Client: The target is a bacterial ImmA/IrrE family metallo-endopeptidase: MDPVQVAADWGLKVAVEEFGDAARAVAAEYDPRLKTIRVNARVLGDRCDAAGTLAACVAHELYHHLEHIGCVRSRPGGRQREALADAYARRYFDLAVDPAQVRRTLER

The starting nanobody, numbered sequentially along its chain, is: QVQLVESGGALVQPGGSLRLSCAASGFTIINHYMRWYRQAPGKEREWVAGMVVAYSITSYEDSVKGRFTISRDDARNTVYLQMNSLKPEDTAVYYCNVRPRGGYWGQGTQVTVSS

This is the structural model for those sequences.
Amino acid sequence: MDPVQVAADWGLKVAVEEFGDAARAVAAEYDPRLKTIRVNARVLGDRCDAAGTLAACVAHELYHHLEHIGCVRSRPGGRQREALADAYARRYFDLAVDPAQVRRTLER
Amino acid sequence: QVQLVESGGALVQPGGSLRLSCAASGFTIINHYMRWYRQAPGKEREWVAGMVVAYSITSYEDSVKGRFTISRDDARNTVYLQMNSLKPEDTAVYYCNVRPRGGYWGQGTQVTVSS
């Protein structure tokens, strides 16, 4: 399964944008109001596999869409919630790039 | 050996159009985030547009949105920048790029928008 195609099938747009300086360590975000997954252009710029990196970010944000529409339970405490999003991405998609590594690279 | 070669720069009048090309060799563009930058005399190089080629997902700097369009030709391993409604402020050397910090730049192509 291709997470970018799954996003399209679910009526979600995928965009690449420069996030502001306050959000430079944020790889991607899910915007339920605009039905959009936004990927930070900074996460793509130095990558040999920018397409694979984009796919990993989208797969992670698809979990947050499922949380929003009530298909999975929302959990408190941010880190556990993000770990569940990474686990979902790895379980349901054949990713060339590990979504957890994308976030760790930005935090370092 | 990776190489990027820009072409298509010219002198045009305000309101005119140009199409720039970035021909890539030594790698296939499909997996990459290909970008256009420009540098006007005495100014820092600035990002203009980018494309995640496999998905045709594009992004643009605010001042060029609606006027510039990035596109691809996988068979020629090339990306293009279609520039419409050109303004004197668009005068610059235009560069193609992949992976800036360990990456590759072309030689640039001069675009001049002048009466």
């Amino acid at each position: 399964m291709d997470p970018v195609q799954v996003a399209a099938d679910w009526g979600l747009k995928v965009a690449v944008e420069e996030f502001g300086d306050a959000a430079r360590a944020v790889a991607a975000e899910y915007d339920p109001r605009l039905k959009t997954i936004r990927v930070n252009a900074r996460v793509l710029g130095d990558r040999c596999d920018a397409a694979g990196t984009l796919a990993a970010c989208v797969a992670h944000e698809l979990y947050h869409h499922l949380e929003h529409i009530g298909c999975v339970r929302s959990r408190p405490g941010g880190r556990q919630r993000e770990a569940l999003a990474d686990a979902y991405a790895r379980r349901y998609f054949d990713l060339a790039v590990d979504p957890a590594q994308v976030r760790r690279t930005l935090e370092r | 050996q990776v190489q990027l070669v820009e072409s298509g720069g010219a002198l045009v009048q305000p309101g005119g159009s140009l199409r720039l090309s970035c021909a890539a060799s030594g790698f296939t563009i499909i997996n990459h985030y290909m970008r256009w930058y420009r540098q006007a005399p005495g100014k820092e190089r600035e990002w203009v547009a980018g494309m995640v080629v496999a998905y045709s997902i594009t992004s643009y700097e605010d001042s060029v949105k609606g006027r510039f369009t990035i596109s691809r030709d996988d068979a020629r391993n090339t990306v293009y920048l279609q520039m419409n409604s050109l303004k004197p402020e668009d005068t610059a050397v235009y560069y193609c790029n992949v992976r800036p910090r360990g990456g590759y730049w072309g030689q640039g192509t001069q675009v001049t928008v002048s009466s």

Where do they meet?

Consultant: The target offers a hydrophobic patch formed by strand residues Val14 and Val16 and helical residues Val4, Ala41, Leu44, Ala51 and Leu54. Its Asp2 lies at one edge, and the stretch from Gly45 to Ala50 at another. Nanobody positions 30 to 35 belong to CDR1, 52 to 59 to CDR2, and 99 to 103 to CDR3. All structures and binding effects here come from modelling, with no experimental test.

Client: I'll name nanobody residues and the target residues they touch, taking the start as our working design. The first round changes Tyr33 to Leu, Ile57 to Val and Ser59 to Phe. Tyr33 contacts Leu44, Ile57 spans Val14 to Val16, and Ser59 grazes Val16. Does this weaken or strengthen binding?

Consultant: It weakens predicted binding greatly. Leu33 keeps Leu44 and Phe59 reaches Val16 and Ala41, but Val57 holds only Val16. Reduced coverage of the target's strand may contribute.

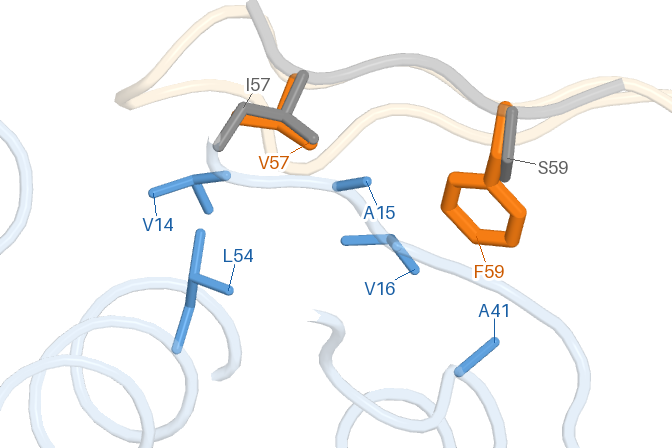
Ile57 to Val and Ser59 to Phe near target Val14, Val16 and Ala41, with old side chains gray, new ones orange and target residues blue throughout the close-ups. Dashes in these pictures mark polar contacts in a single prediction; a bond that most other predictions lack is treated as absent in the text.

Client: Take Asn31 to Ser, His32 to Tyr and Arg35 to Thr. Asn31 makes backbone hydrogen bonds with Ala50 and Ala51, His32 rests against Cys48, and Arg35 bonds to Gly45's backbone. How does this compare with the working design?

Consultant: Predicted affinity is about the same, so nothing is carried forward. Ser31 keeps both bonds and adds one to Cys48's backbone, Tyr32 retains Cys48, and Thr35 loses contact. Gains and losses may cancel.

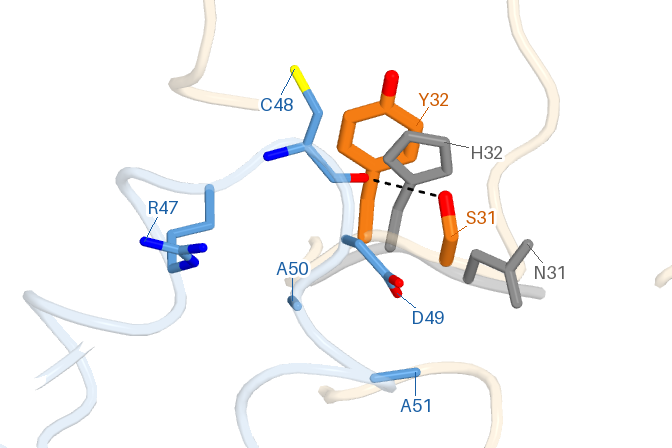
Asn31 to Ser and His32 to Tyr beside target Cys48, Ala50 and Ala51.

Client: Is Tyr55 to Leu with Arg99 to Asn worth pursuing? Tyr55 hydrogen-bonds to Asp2 and contacts Val4, Ala51 and Leu54. Arg99 lies against Arg47 and Cys48.

Consultant: No, predicted binding is far worse. Asn99 bonds to Asp46, but Leu55 keeps only Ala51. Leucine lacks the ring's reach and its hydroxyl, which probably matters.

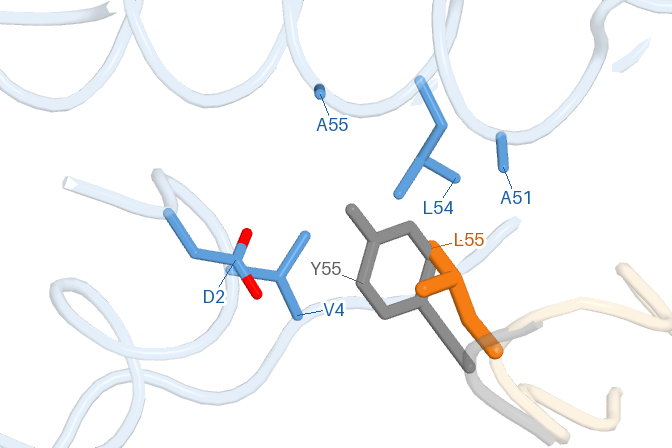
Tyr55 to Leu near target Asp2, Val4, Ala51 and Leu54.

Client: Explain the effect of Tyr55 to Lys, Arg99 to Asn and Arg101 to His. The originals touch Asp2 and its hydrophobic surroundings, Arg47 and Cys48, and Asp46, respectively.

Consultant: They sharply impair predicted binding, leaving no reliable model of the complex. Lysine's charge may sit badly on the hydrophobic patch.

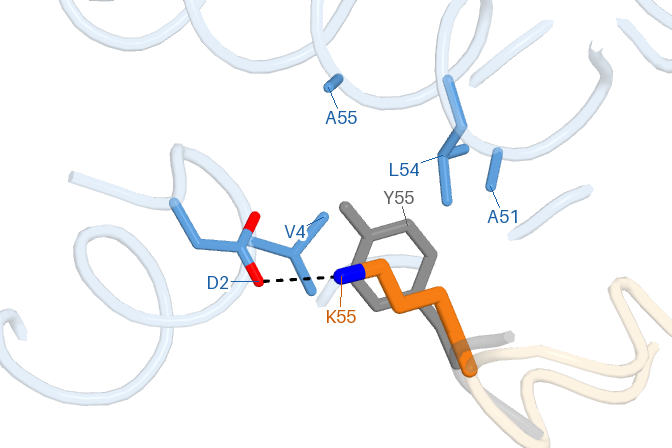
Tyr55 to Lys near target Asp2, Val4 and Leu54.

Client: Do Asn31 to His, Ile57 to Leu and Arg99 to Ile help or hurt? These positions hold the Ala50 and Ala51 backbone, the strand, and Arg47 and Cys48.

Consultant: They hurt badly in the prediction. His31 bonds only to Ala50, Leu57 trades Ala15 for Leu54, and Ile99 moves to Gly45. The nanobody's Arg101 also leaves Asp46, suggesting a looser hold along that edge.

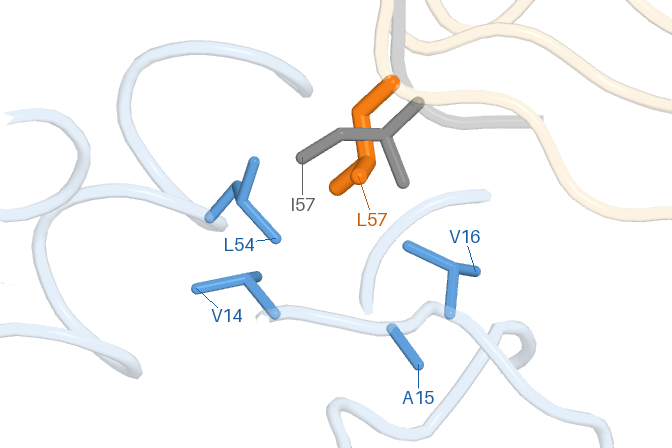
Ile57 to Leu near target Val14, Val16 and Leu54.

Client: How does Arg35 to Lys, Ile57 to Ala and Ser59 to Asp compare? Arg35 bonds to Gly45, while the other two face the strand.

Consultant: It falls far short in predicted affinity, with no dependable binding arrangement. Alanine covers little surface, and aspartate may be repelled by the target's Glu17 and Glu18.

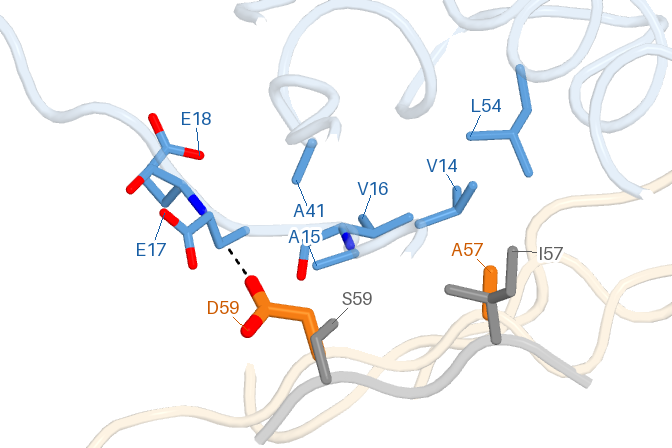
Ile57 to Ala and Ser59 to Asp along target Val14 to Glu18.

Client: Are Asn31 to Asp, Tyr55 to Arg and Arg99 to Lys worth pursuing? The old partners include Ala50 and Ala51, Asp2 and Leu54, and Arg47 and Cys48, respectively.

Consultant: No, the variant is expected to bind much worse. Arg55 forms a salt bridge with Asp2 and retains Val4, but loses Ala51 and Leu54. Asp31 drops its Ala51 bond, and Lys99 only brushes the target. The charge pair apparently cannot repay these losses.

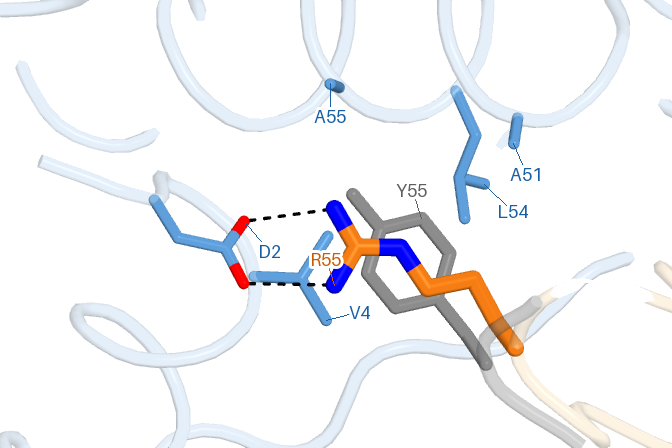
Tyr55 to Arg near target Asp2, Val4 and Leu54.

Client: What do Tyr33 to His, Tyr55 to Val and Arg101 to Lys do? The originals contact Leu44, the patch beside Asp2, and Asp46.

Consultant: Predicted binding drops steeply, and the placement becomes uncertain. Shrinking both tyrosines plausibly removes too much nonpolar contact.

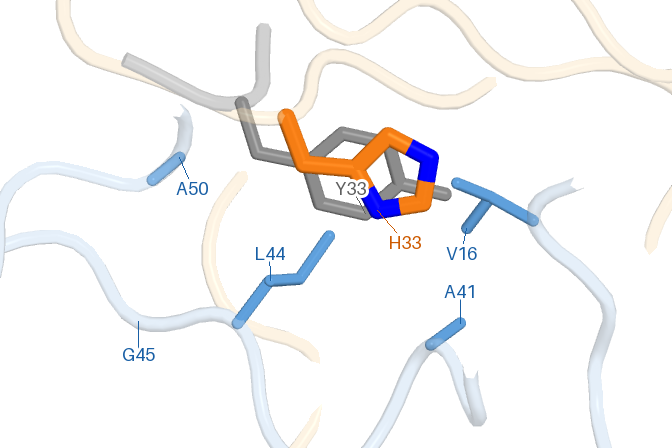
Tyr33 to His near target Val16, Leu44 and Gly45.

Client: Do Tyr33 to Phe, Arg99 to Met and Pro100 to Leu weaken or strengthen binding? Tyr33 touches Leu44, Arg99 touches Arg47 and Cys48, and Pro100 skims Gly45 and Asp46.

Consultant: They weaken it in the model, although Phe33 spreads across Val16, Ala41, Leu44 and Gly45. Met99 contacts Asp46 and Arg47, Leu100 grazes Cys48, and the nanobody's Arg101 loses Asp46. The cost may lie in CDR3.

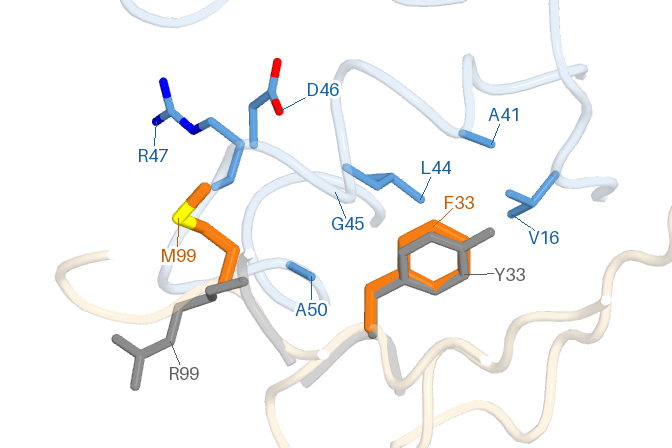
Tyr33 to Phe and Arg99 to Met near target Val16, Leu44, Asp46 and Arg47.

Client: Compare Tyr55 to Ala, Ser59 to Thr and Pro100 to Asp with the working design. Tyr55 covers the patch beside Asp2, while the others lightly touch Val16 and Asp46.

Consultant: Predicted affinity is far lower, with no trustworthy pose. Alanine probably leaves the ring's space empty, and Asp100 may repel the target's Asp46.

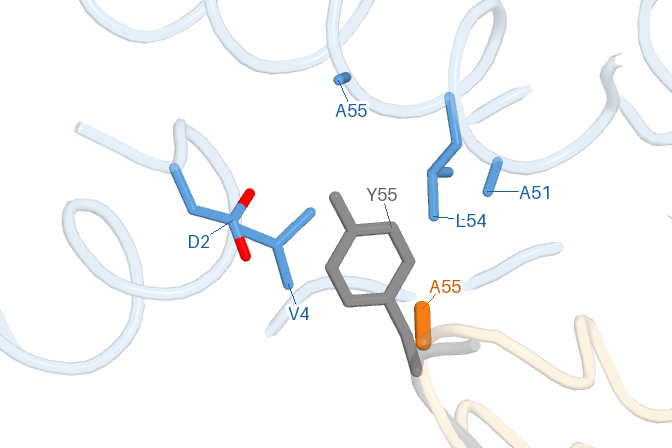
Tyr55 to Ala near target Asp2, Val4, Ala51 and Leu54.

Client: Is Ile30 to Gly with Pro100 to Arg worth pursuing? Ile30 just reaches Ala51, and Pro100 skims Gly45 and Asp46.

Consultant: No, predicted binding is worse. Gly30 has no lasting contact and Arg100 grazes Arg47 and Cys48, while the nanobody's His32 and Arg99 lose Cys48. Added loop flexibility could be responsible.

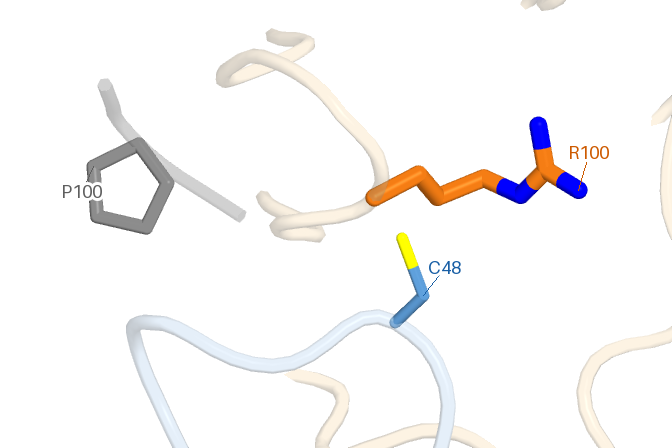
Pro100 to Arg near target Cys48, with the old nanobody overlaid on the new pose.

Client: Explain Asn31 to Gln, Tyr33 to Ser and Ser59 to Arg, at positions touching Ala50 and Ala51, Leu44, and Val16.

Consultant: They severely impair modelled binding, and no clear pose emerges. Serine likely uncovers the target's Leu44, while arginine may crowd its strand.

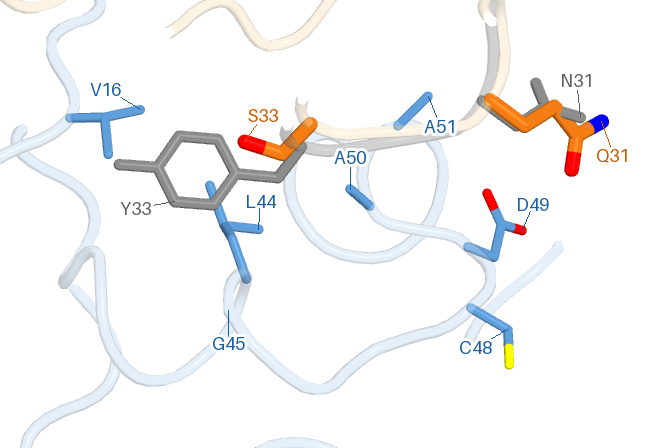
Asn31 to Gln and Tyr33 to Ser near target Leu44, Ala50 and Ala51.

Client: Do Tyr33 to Phe, Pro100 to Val and Gly102 to Ser weaken or strengthen binding? Tyr33 touches Leu44, Pro100 skims Gly45 and Asp46, and Gly102 has no steady partner.

Consultant: They strengthen predicted binding, and this becomes the working design. Phe33 again covers Val16, Ala41, Leu44 and Gly45, Val100 grazes Cys48, and Ser102 stays clear. The nanobody's Ser59 bonds to Val16's backbone, and its framework Trp47 meets Glu18. Shedding the hydroxyl may let the ring settle in, this time with Arg99 retained, though no mutation is isolated.

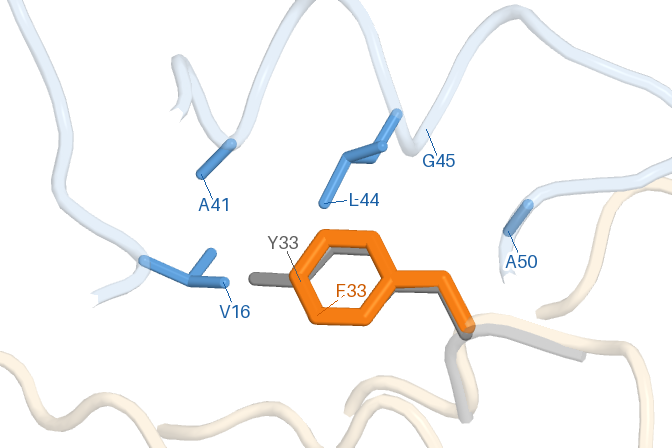
Tyr33 to Phe near target Val16, Ala41, Leu44 and Gly45.

Client: How does His32 to Leu with Tyr55 to Gly compare? His32 now bonds to Cys48's backbone, and Tyr55 still bridges Asp2 and the patch.

Consultant: It falls well below the working design in predicted affinity, without a credible pose. Losing the whole tyrosine side chain is a likely cause.

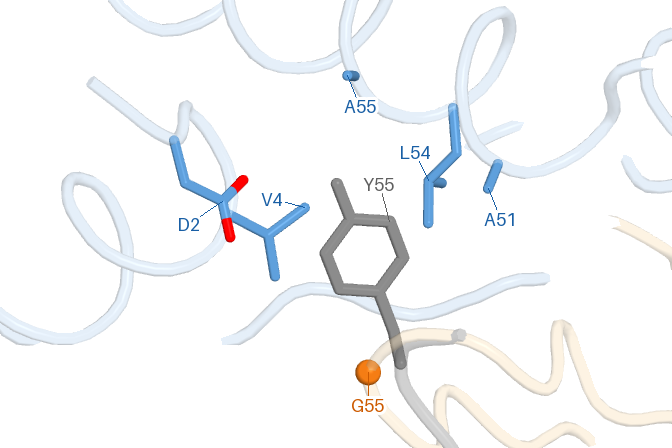
Tyr55 to Gly near target Asp2, Val4, Ala51 and Leu54.

Client: Are Phe33 to Ile, Arg35 to Tyr and Tyr55 to Arg worth pursuing? The rings sit against Leu44 and Leu54, among others, and Arg35 against Gly45.

Consultant: No, predicted binding is far poorer and the geometry unresolved. Removing both rings probably strips the interface's hydrophobic core.

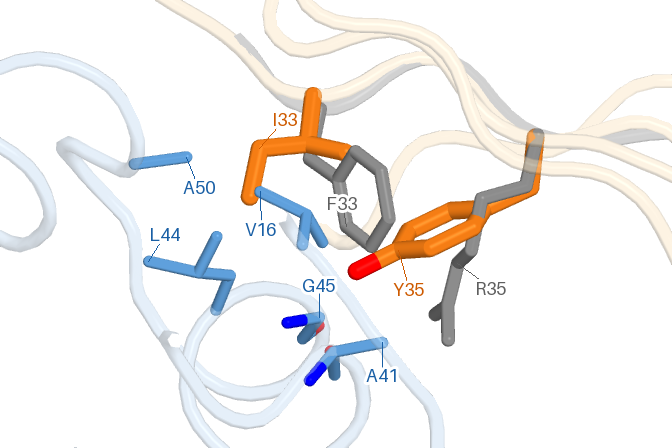
Phe33 to Ile and Arg35 to Tyr near target Leu44 and Gly45, overlaid on the earlier design's pose.

Client: What do Asn31 to Val and Gly103 to Met do? Asn31 bonds with Ala50 and Ala51, and Gly103 makes no regular contact.

Consultant: They enhance predicted binding, and both enter the working design. Val31 keeps both bonds, which use its backbone. Met103 brushes Gly45 and Asp46, and the nanobody's His32 regains packing against Cys48, although its Arg99 loses a bond to Asp46. These small shifts don't clearly explain the gain.

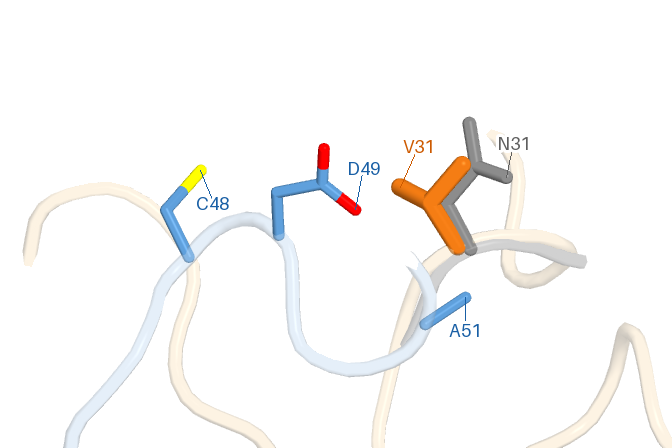
Asn31 to Val near target Cys48, Asp49 and Ala51.

Client: Do Phe33 to Asn, Arg35 to Thr and Ser59 to Arg help or hurt? Phe33 covers Leu44 and its neighbours, while Arg35 and Ser59 bond to the backbones of Gly45 and Val16.

Consultant: They hurt predicted binding greatly, and the complex is poorly defined. Thr35 was tolerated in the second round, so suspicion falls more on the polar Asn33 and bulky Arg59.

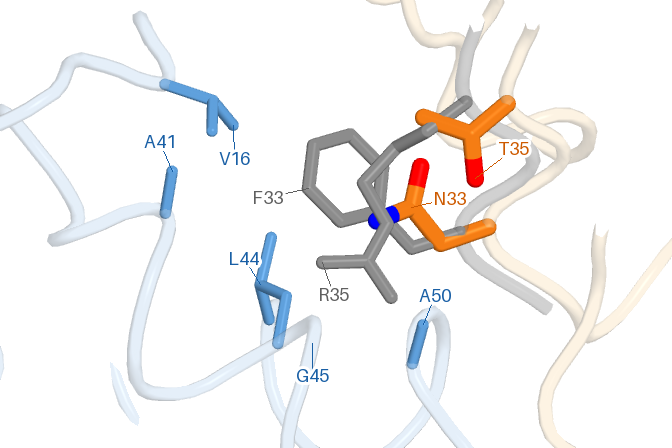
Phe33 to Asn and Arg35 to Thr near target Val16, Leu44 and Gly45.

Client: Compare Phe33 to Gly, Val52 to Leu and Tyr55 to Ile. Phe33 spans Val16 to Leu44, Val52 touches Ala51, and Tyr55 reaches from Ala51 to Asp2.

Consultant: The variant trails far behind in predicted affinity and finds no convincing placement. Aliphatic bulk seems unable to replace two flat rings.

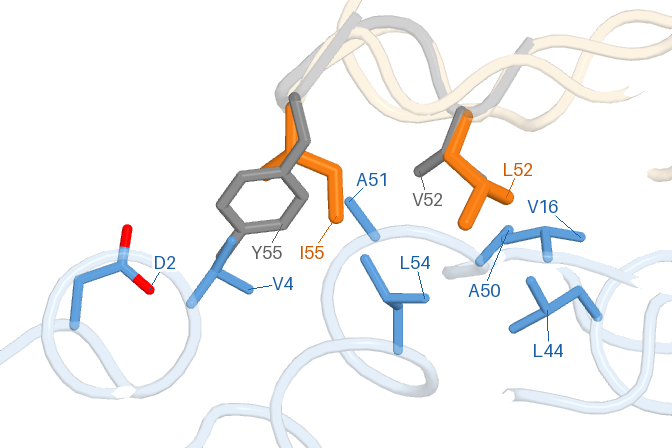
Tyr55 to Ile and Val52 to Leu near target Asp2, Ala51 and Leu54, overlaid on the earlier design's pose.

Client: Are Val31 to Asn, His32 to Lys and Val100 to Arg worth pursuing? Val31 bonds with Ala50 and Ala51, His32 bonds to and lies against Cys48, and Val100 grazes Cys48.

Consultant: Yes, predicted binding improves, and all three are kept. Asn31 and Lys32 preserve the hydrogen bonds, Arg100 remains peripheral, and the nanobody's Arg99 recovers its bond to Asp46's backbone. Positive charge may suit the target's Asp46 and Asp49, but no salt bridge appears, and Arg100 featured in an earlier loss.

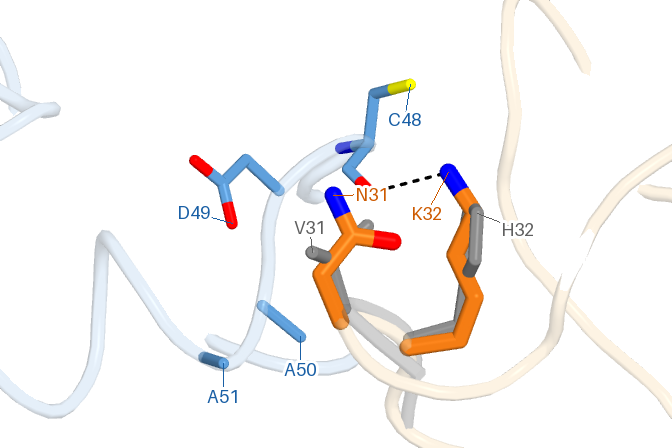
Val31 to Asn and His32 to Lys beside target Cys48 to Ala51.

Client: Which design is best overall?

Consultant: That one, with a confidently modelled interface and far better predicted binding than the start. It carries His32 to Lys, Tyr33 to Phe, Pro100 to Arg, Gly102 to Ser and Gly103 to Met: QVQLVESGGALVQPGGSLRLSCAASGFTIINKFMRWYRQAPGKEREWVAGMVVAYSITSYEDSVKGRFTISRDDARNTVYLQMNSLKPEDTAVYYCNVRRRSMYWGQGTQVTVSS

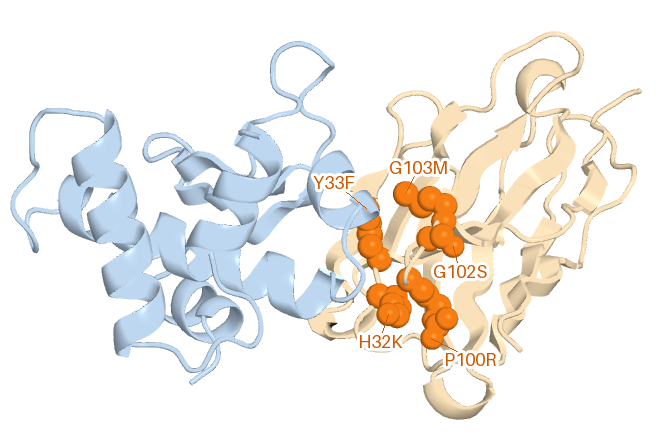
The final complex, with the target pale blue, the nanobody pale orange and side chains differing from the start as orange spheres.

Client: What does this target want from a binder?

Consultant: The predictions favor two aromatic anchors: Phe33 over the target's Val16, Ala41, Leu44 and Gly45, and Tyr55 over its Val4, Ala51 and Leu54, with a hydroxyl for Asp2. Along the target's strand, they favor the nanobody's hydrophobic Ile57 and small, polar Ser59.

Around the edge, they favor hydrogen bonds to the target's backbone, from binder position 31 to Ala50 and Ala51, Lys32 to Cys48, Arg35 to Gly45 and Arg99 to Asp46. Position 31 accommodates Asn, Ser or Val, and position 35 seems negotiable.

Avoid small or aliphatic residues and histidine at 33, and replacements for Tyr55, Ile57, Ser59 or Arg99. Every such variant had lower predicted binding, though each carried other mutations that may share the blame.